The binder covered a surface of a TNase-like domain-containing protein that was formed mostly by loops, with a mixed hydrophobic and polar stretch at its center and charged side chains around the rim. The starting design was a 68-residue minibinder that met this surface with two helices and the loop between them.

Target sequence: MPERVQAVAVRQVVDGDTLRLSDGRSVRLIGINAPEIGRKGRPSEPYAEAAKKRLQALVKASDGRVGLVPGVEPKDKYGRILAHIYGRTGNNLEAQLLSEGLGYQVAIAPNVQLSGCQQQAEQQARKARAGLWRQSPVTP

Starting design: MSEKEKRDLEYLLQFIGQIAEEKEYVEKEGLDENYPEYMAWRHAVKYAADHFGLTEEEVEELVKEHQQ

This is the structural model for those sequences.
């Protein structure tokens, strides 16, 4: 059981897989790739803005704070914190976005502690044809 | 590359290889790159390339080798 849960205040939801904390640190959510927000005249990928808005709503529902559990490798080469984040009720927010079809699962060792439940969350979205998976030609 | 990095890479290649089967299905059906199976694969390749300091093409080739 991880005993390193830190309650931290969120200053900004940057996109569906990146947060900026009130103390200035950037957090990259483990296990999810959000669709890319458009820049410089390039359109956003489908559901990119929806993923960002949903994460904003989840953070707001948690009073602007999230539980933060760093990964086994806790920083990437850009200095971002690699972590799982949790709402006030203890729900993993990456898995919640995955279950709603608002991101793609990614599993990169050694930060694979939640890969099983995150895979199940994405499969739930695929089966329900939620979000991104609405256009899938593959029958679940 | 360290032994740890080799193990982490092998884990990732297995993960991407599993996604590639669905992406290949989409390609066989003549469907375009906007389908979520293709995008899932493309995002995984891009993240892997960035994480390991490889090009996307190098990741794609390694996945093909691993799938044999």
């Amino acid at each position: 059981m991880p005993e390193r849960v830190q309650a931290v205040a969120v200053r900004q939801v940057v996109d569906g897989d990146t947060l900026r904390l009130s103390d200035g640190r950037s957090v990259r959510l483990i296990g999810i790739n959000a669709p890319e927000i458009g820049r410089k005249g390039r359109p956003s990928e489908p559901y990119a803005e929806a993923a960002k808005k949903r994460l904003q709503a989840l953070v707001k529902a948690s009073d602007g704070r999230v539980g933060l559990v760093p990964g086994v490798e806790p920083k990437d080469k850009y200095g971002r914190i690699l972590a799982h984040i949790y709402g006030r009720t203890g729900n993993n927010l990456e898995a919640q976005l995955l279950s709603e079809g608002l991101g793609y699962q990614v599993a990169i060792a050694p930060n694979v502690q939640l890969s099983g439940c995150q895979q199940q969350a994405e499969q739930q979205a695929r089966k329900a044809r939620a979000g991104l998976w609405r256009q899938s030609p593959v029958t679940p | 590359m360290s032994e740890k990095e080799k193990r982490d890479l092998e884990y990732l290649l297995q993960f991407i290889g599993q996604i590639a089967e669905e992406k290949e299905y989409v390609e066989k059906e003549g469907l375009d790159e906007n389908y979520p199976e293709y995008m899932a694969w493309r995002h995984a390749v891009k993240y892997a390339a960035d994480h390991f300091g490889l090009t996307e093409e190098e990741v794609e080739e390694l996945v093909k080798e691993h799938q044999q």

All structures and binding outcomes described here were computed, not measured. Each trial was compared with the template, meaning the best design up to that point, and edits were discarded unless noted.

At the start, the binder's first helix lay along target residues Gln105 to Val112, and its connecting loop rested on target Pro137. The second helix ran from the target's Trp133, past Tyr104 and Asn33, to Lys77 and Tyr78.

Trial 1 combined L12I and A44V and left predicted binding essentially unchanged. In the first helix, Ile12 lay against target Ile108 as leucine had. In the second, Val44 reached target Val106, whereas alanine had only grazed target Asn33. The added hydrophobic contact brought no evident benefit in this pairing.

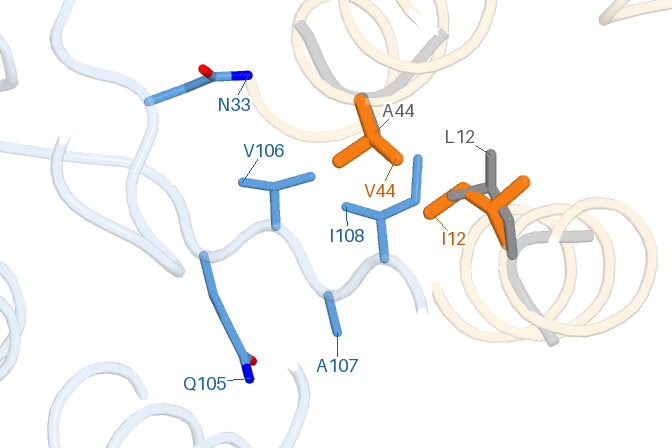
L12I and A44V near target Asn33, Val106 and Ile108, with old side chains in gray, new ones in orange and target residues in blue. In every panel, a dashed line is a polar contact in that particular model; the discussion ignores those that don't recur across predictions.

In trial 2, A44Q weakened predicted binding. Glutamine also reached target Val106 and hydrogen-bonded to the backbone of target Ala107. One possible reading is that enclosing a long polar side chain here cost more than the hydrogen bond returned.

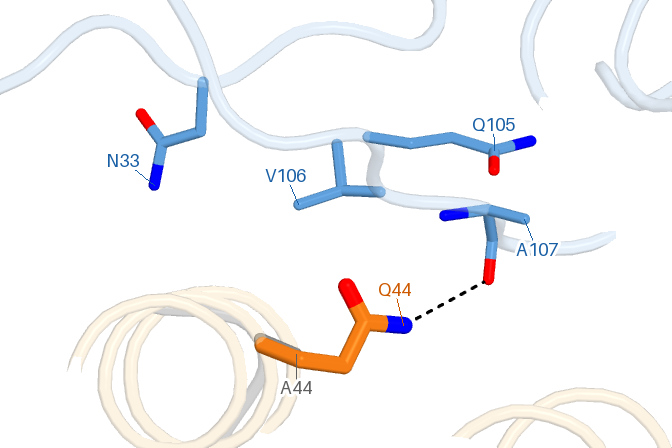
A44Q with target Asn33, Val106 and Ala107.

Trial 3 introduced M39L and A40T, and the design was expected to be a much weaker binder. Both second-helix positions touched target Tyr104 before and after, so the contacts did not explain the loss. Threonine is generally less comfortable in a helix than alanine, but the two edits could not be separated.

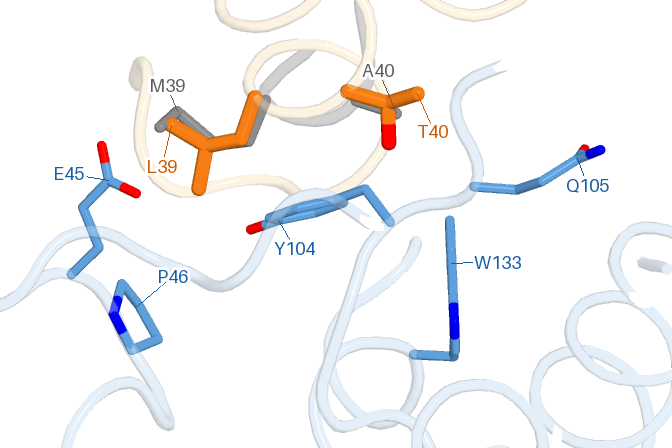
M39L and A40T with target Glu45, Tyr104 and Gln105.

With P36W in trial 4, predicted binding was far weaker. Binder Pro36, at the start of the second helix, had nestled against target Leu132, Trp133 and Ser136. The tryptophan variant could not be placed reliably on the target, which suggested that this niche lacked room for a large ring system.

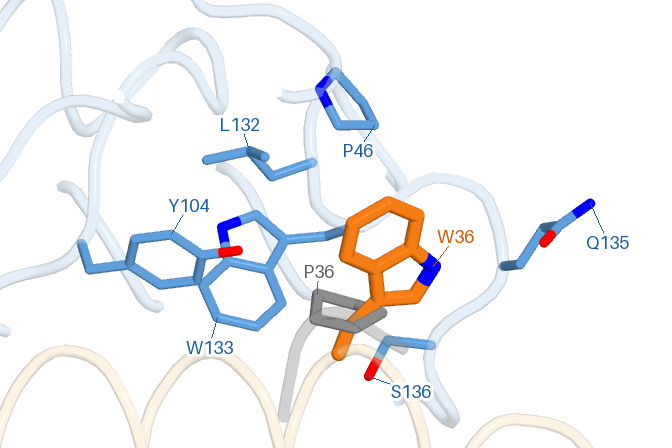
P36W with target Leu132, Trp133 and Ser136.

Trial 5 paired Q14E with A40K and gave stronger predicted binding. Binder position 14 had no consistent target contact in either form. Lys40 kept alanine's contact with target Tyr104 and extended to a salt bridge with target Glu122, although it also approached the like-charged target Arg126. The salt bridge was a plausible source of the gain, but neither edit was tested alone. Both entered the template.

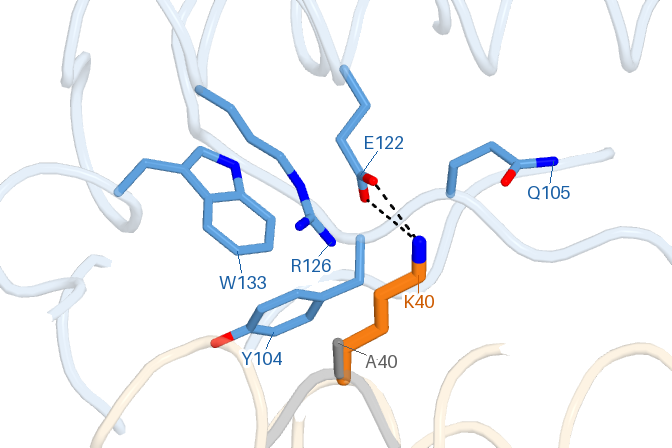
A40K with target Tyr104, Glu122 and Arg126.

The Y47D variant of trial 6 was expected to be a stronger binder. In the template, this second-helix tyrosine had rested against target Ile108. Aspartate preserved that contact and added a hydrogen bond to target Asn33, suggesting that a carboxylate suited this partly polar spot better than an aromatic ring. The edit was carried forward.

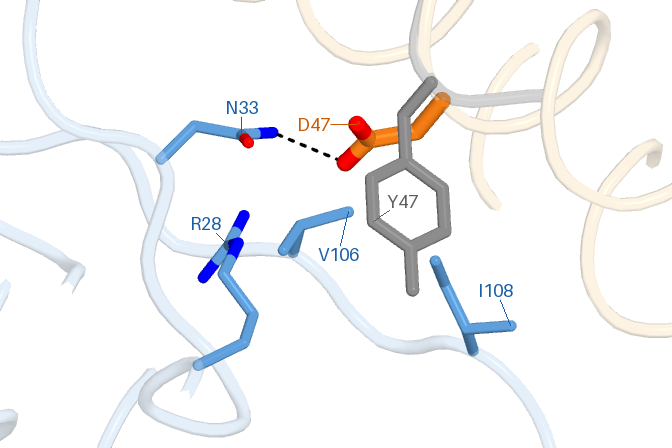
Y47D with target Arg28, Asn33 and Ile108.

In trial 7, K4N made little difference to predicted binding. Binder Lys4 had formed a salt bridge with target Glu73, and asparagine found no lasting partner. An ion pair at the end of a helix is often well solvated, which may be why this one appeared dispensable.

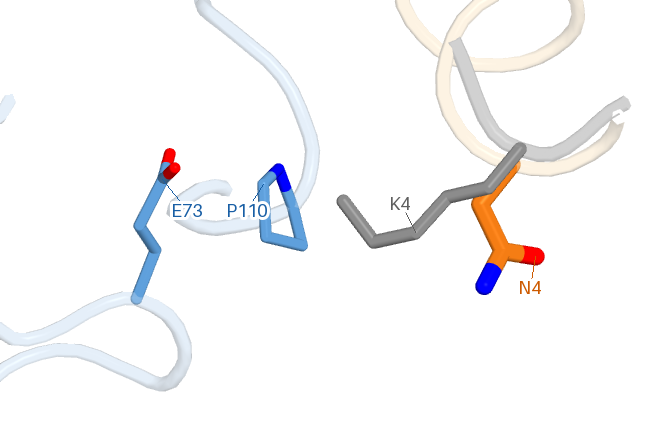
K4N with target Glu73 and Pro110.

Trial 8 combined L13K with the reversion K40A, and predicted binding was weaker. Neither residue at binder position 13 engaged the target consistently. Ala40 still touched target Tyr104 but lost the salt bridge to target Glu122, and the contacts of the first helix rearranged. This agreed with a useful role for Lys40, although L13K may have contributed.

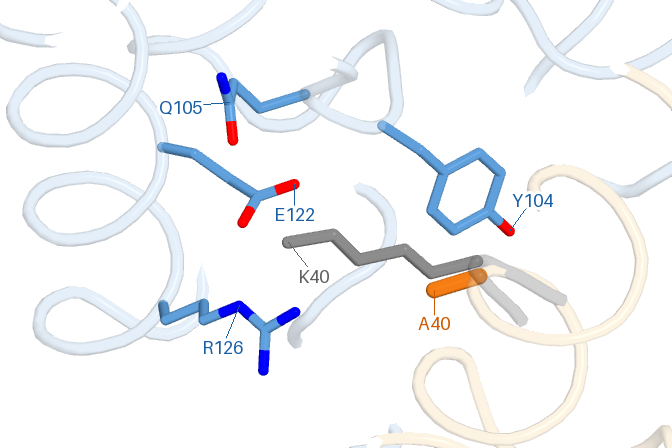
K40A with target Tyr104, Glu122 and Arg126.

D8P and D50E, made together in trial 9, yielded weaker predicted binding. Pro8 retained aspartate's contact with target Ala109, but proline tends to disrupt a helix. Glu50 kept a backbone hydrogen bond with target Lys77 while losing the salt bridge to it, along with the hydrogen bond and packing with target Tyr78. Either helix strain or the poorer fit of the longer acid could have been responsible.

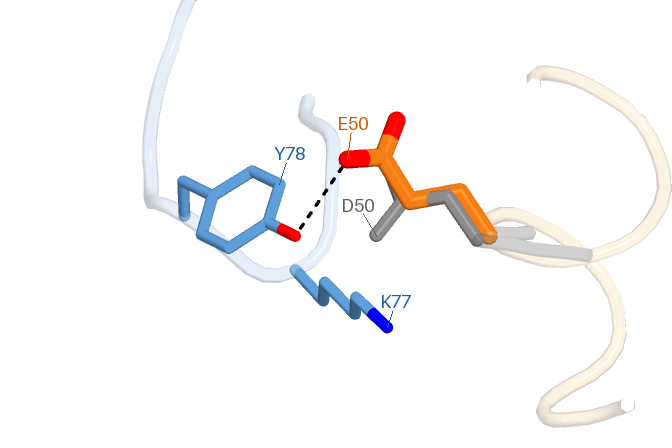
D50E with target Lys77 and Tyr78.

Trial 10 tested F15I, and predicted binding stayed about level. Binder Phe15 had covered target Gln105, Val106 and Ala107, whereas isoleucine made no persistent contact. Binder Tyr11 also lost its packing, while the binder's loop gained contacts with target Gln135 and Pro137. Those gains may have compensated, or the first-helix aromatics may have mattered less than their contacts implied.

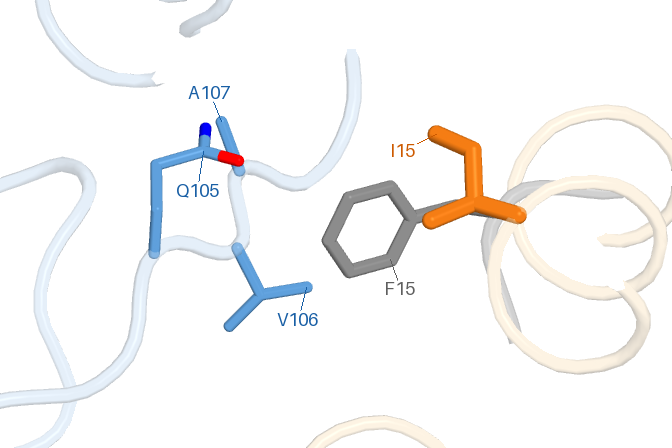
F15I with target Gln105, Val106 and Ala107.

After E29K and E37R in trial 11, the design was expected to bind much more weakly. Lys29 lost the contact that glutamate had made with target Pro137. Binder Glu37 had lain against target Trp133 and hydrogen-bonded to target Ser136, but arginine instead pressed against target Arg126, and the binder shifted on the surface. Repulsion between the arginines was a likely contributor.

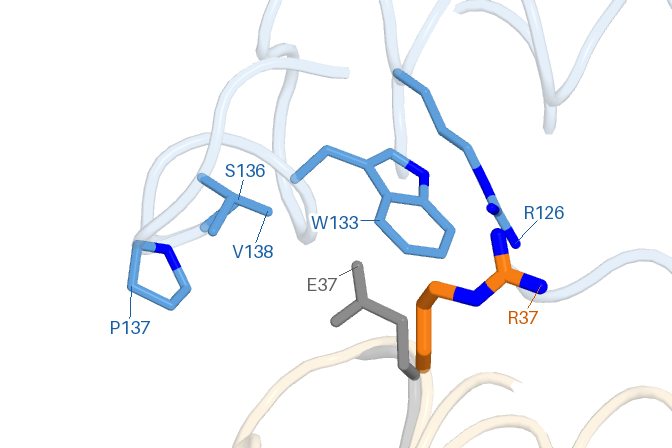
E37R with target Arg126, Trp133 and Ser136.

In trial 12, D47E had no clear effect on predicted binding. Like aspartate, glutamate hydrogen-bonded to target Asn33 and touched target Ile108, and it also reached a salt bridge with target Arg28. Either acid appeared acceptable, and the extra ion pair offered no apparent advantage.

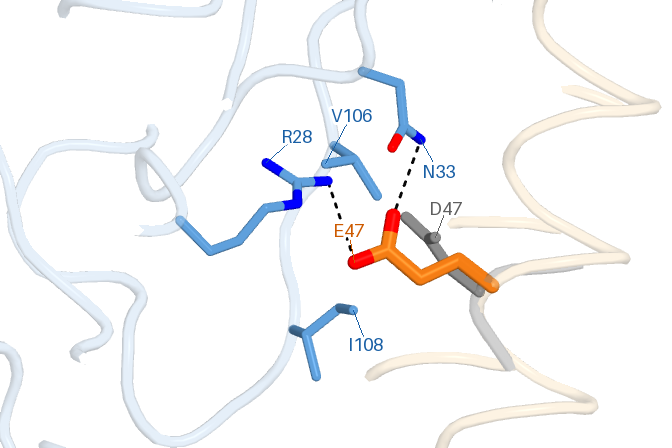
D47E with target Arg28, Asn33 and Ile108.

Trial 13 introduced E37F, with predicted binding similar to the template's. Phenylalanine gave up the hydrogen bond to target Ser136 but lay against target Arg126, Trp133 and Thr139. Aromatic packing may have replaced the lost polar interaction, so a negative charge did not seem essential here.

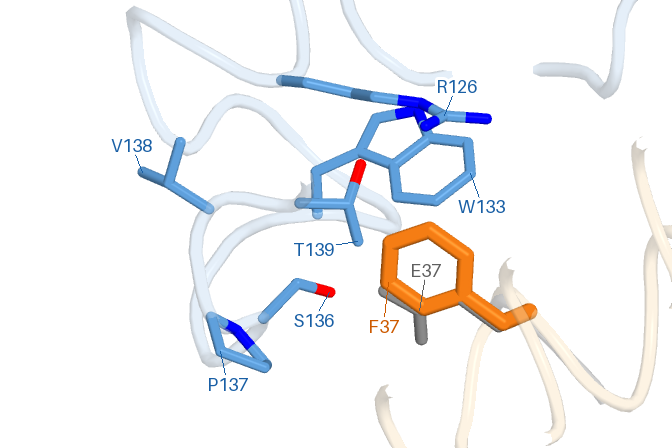
E37F with target Arg126, Trp133, Ser136 and Thr139.

With D8V in trial 14, predicted binding hardly moved. Valine touched target Ala109 just as aspartate had, suggesting that this first-helix contact did not depend on charge.

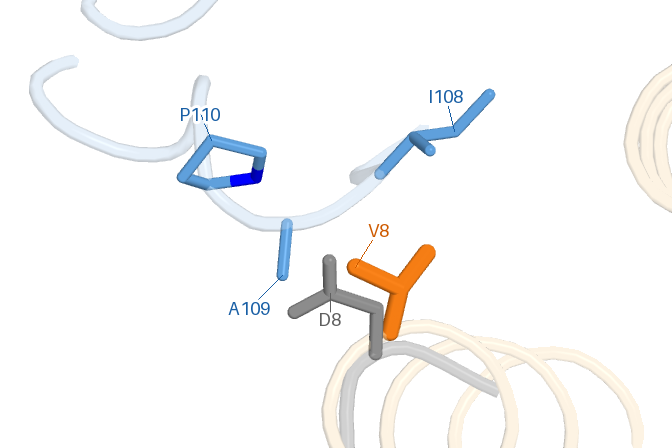
D8V with target Ile108, Ala109 and Pro110.

Trial 15 combined Y25F and N34S and strengthened predicted binding. Binder Tyr25 had contacted target Val138, and phenylalanine engaged both Val138 and Pro137. In the binder's loop, position 34 brushed target Gln135 before and after. Removing the hydroxyl may have let the ring sit better on this nonpolar patch, although the serine's share was unknown. Both edits joined the template.

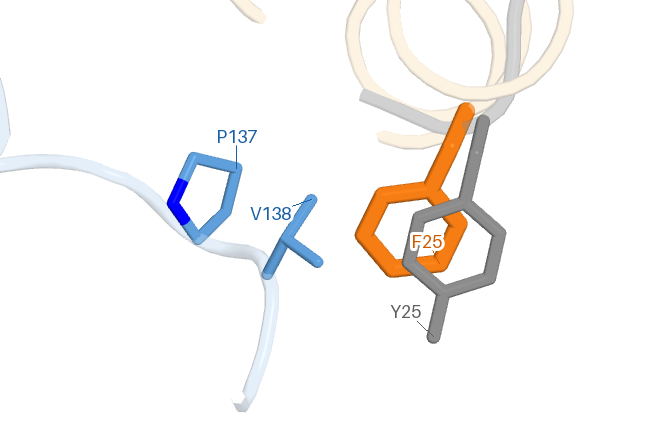
Y25F with target Pro137 and Val138.

The design from trial 16, carrying L31Y and E37N, was expected to be a weaker binder. Tyr31 in the loop rested on target Pro137 as leucine had. Asn37 lost glutamate's hydrogen bond to target Ser136 and its contact with target Val138, and only skimmed target Arg126 and Trp133. Unlike phenylalanine, it supplied little replacement packing, which could explain the decline, though L31Y was not ruled out.

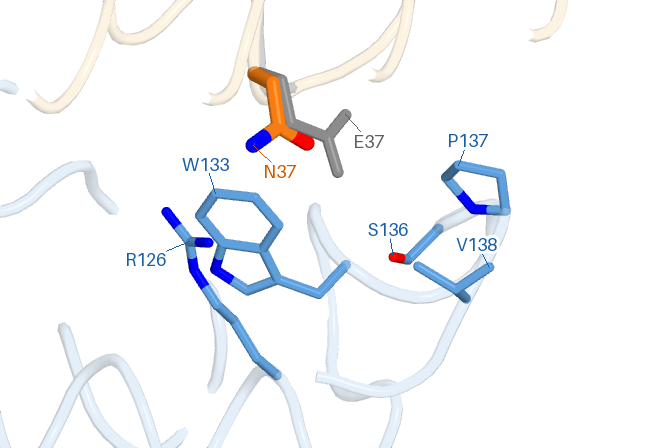
E37N with target Arg126, Trp133, Ser136 and Val138.

In trial 17, E37R alone made predicted binding far weaker. Arginine hydrogen-bonded to the backbone of target Thr139 and Pro140, but it abandoned glutamate's contacts with target Trp133, Ser136 and Val138 and again approached target Arg126. Binder Leu12, Val26 and Pro36 also lost contacts. The edit was thus damaging without E29K, probably through charge repulsion.

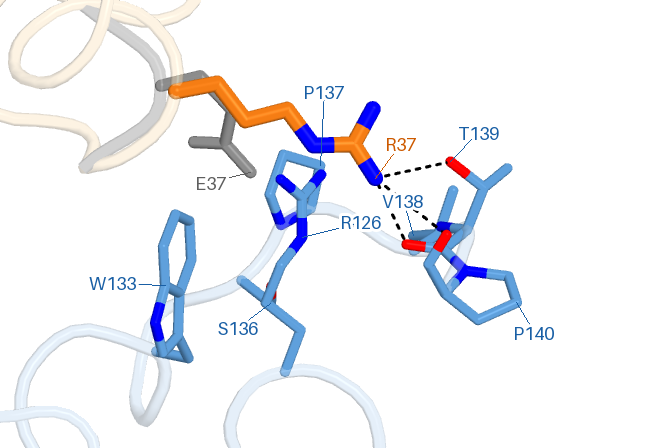
E37R with target Arg126, Ser136, Thr139 and Pro140.

Trial 18 tested K40R, and predicted binding was weaker. Arginine kept lysine's contact with target Tyr104 and the salt bridge to target Glu122, remained near target Arg126, and added hydrogen bonds to target Gln105. Binder Glu37, however, lost contact with target Trp133. The contacts offered no firm explanation, although the bulkier charged group may have disturbed its neighbors.

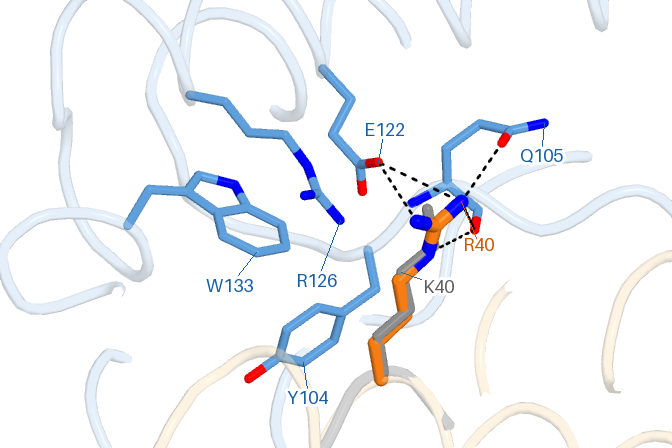
K40R with target Tyr104, Gln105, Glu122 and Arg126.

The best design overall was that of trial 15, which carried Q14E, Y25F, N34S, A40K and Y47D. It was expected to be a much stronger binder than the starting design, and its interface was modelled with confidence.

Final design: MSEKEKRDLEYLLEFIGQIAEEKEFVEKEGLDESYPEYMKWRHAVKDAADHFGLTEEEVEELVKEHQQ

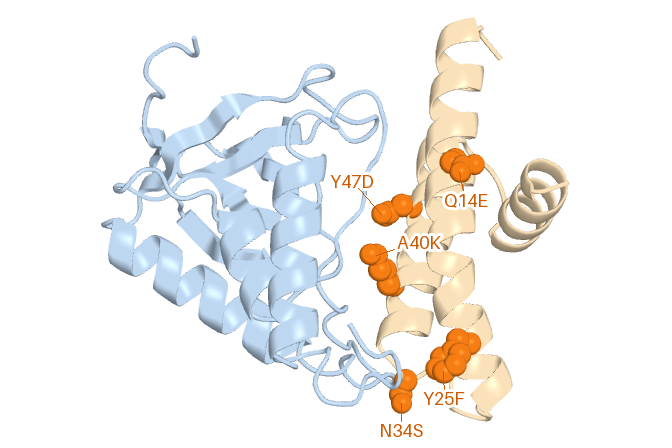
The final complex, with the target in pale blue, the binder in pale orange and side chains that differ from the start as orange spheres.

Taken together, the predictions favored an interface carried by the binder's second helix and the residues leading into it. They favored compact Pro36 against target Leu132 and Trp133, Lys40 reaching past target Tyr104 to Glu122, and either acid at binder position 47 beside target Asn33. Position 37 accepted glutamate, which bonded to target Ser136, or phenylalanine, which packed instead. With less certainty, because they came from paired edits, the results supported Phe25 on target Pro137 and Val138, and retaining Met39 near target Tyr104 and Asp50 beside target Lys77 and Tyr78. Binder positions 4, 8 and 15 tolerated the substitutions tested singly.

The predictions most strongly disfavored tryptophan at binder position 36, arginine at 37 near target Arg126, and the combination of Leu39 and Thr40. Glutamine at 44 and arginine at 40 also weakened predicted binding despite forming new hydrogen bonds, so fit and charge appeared to be better guides than added contacts alone.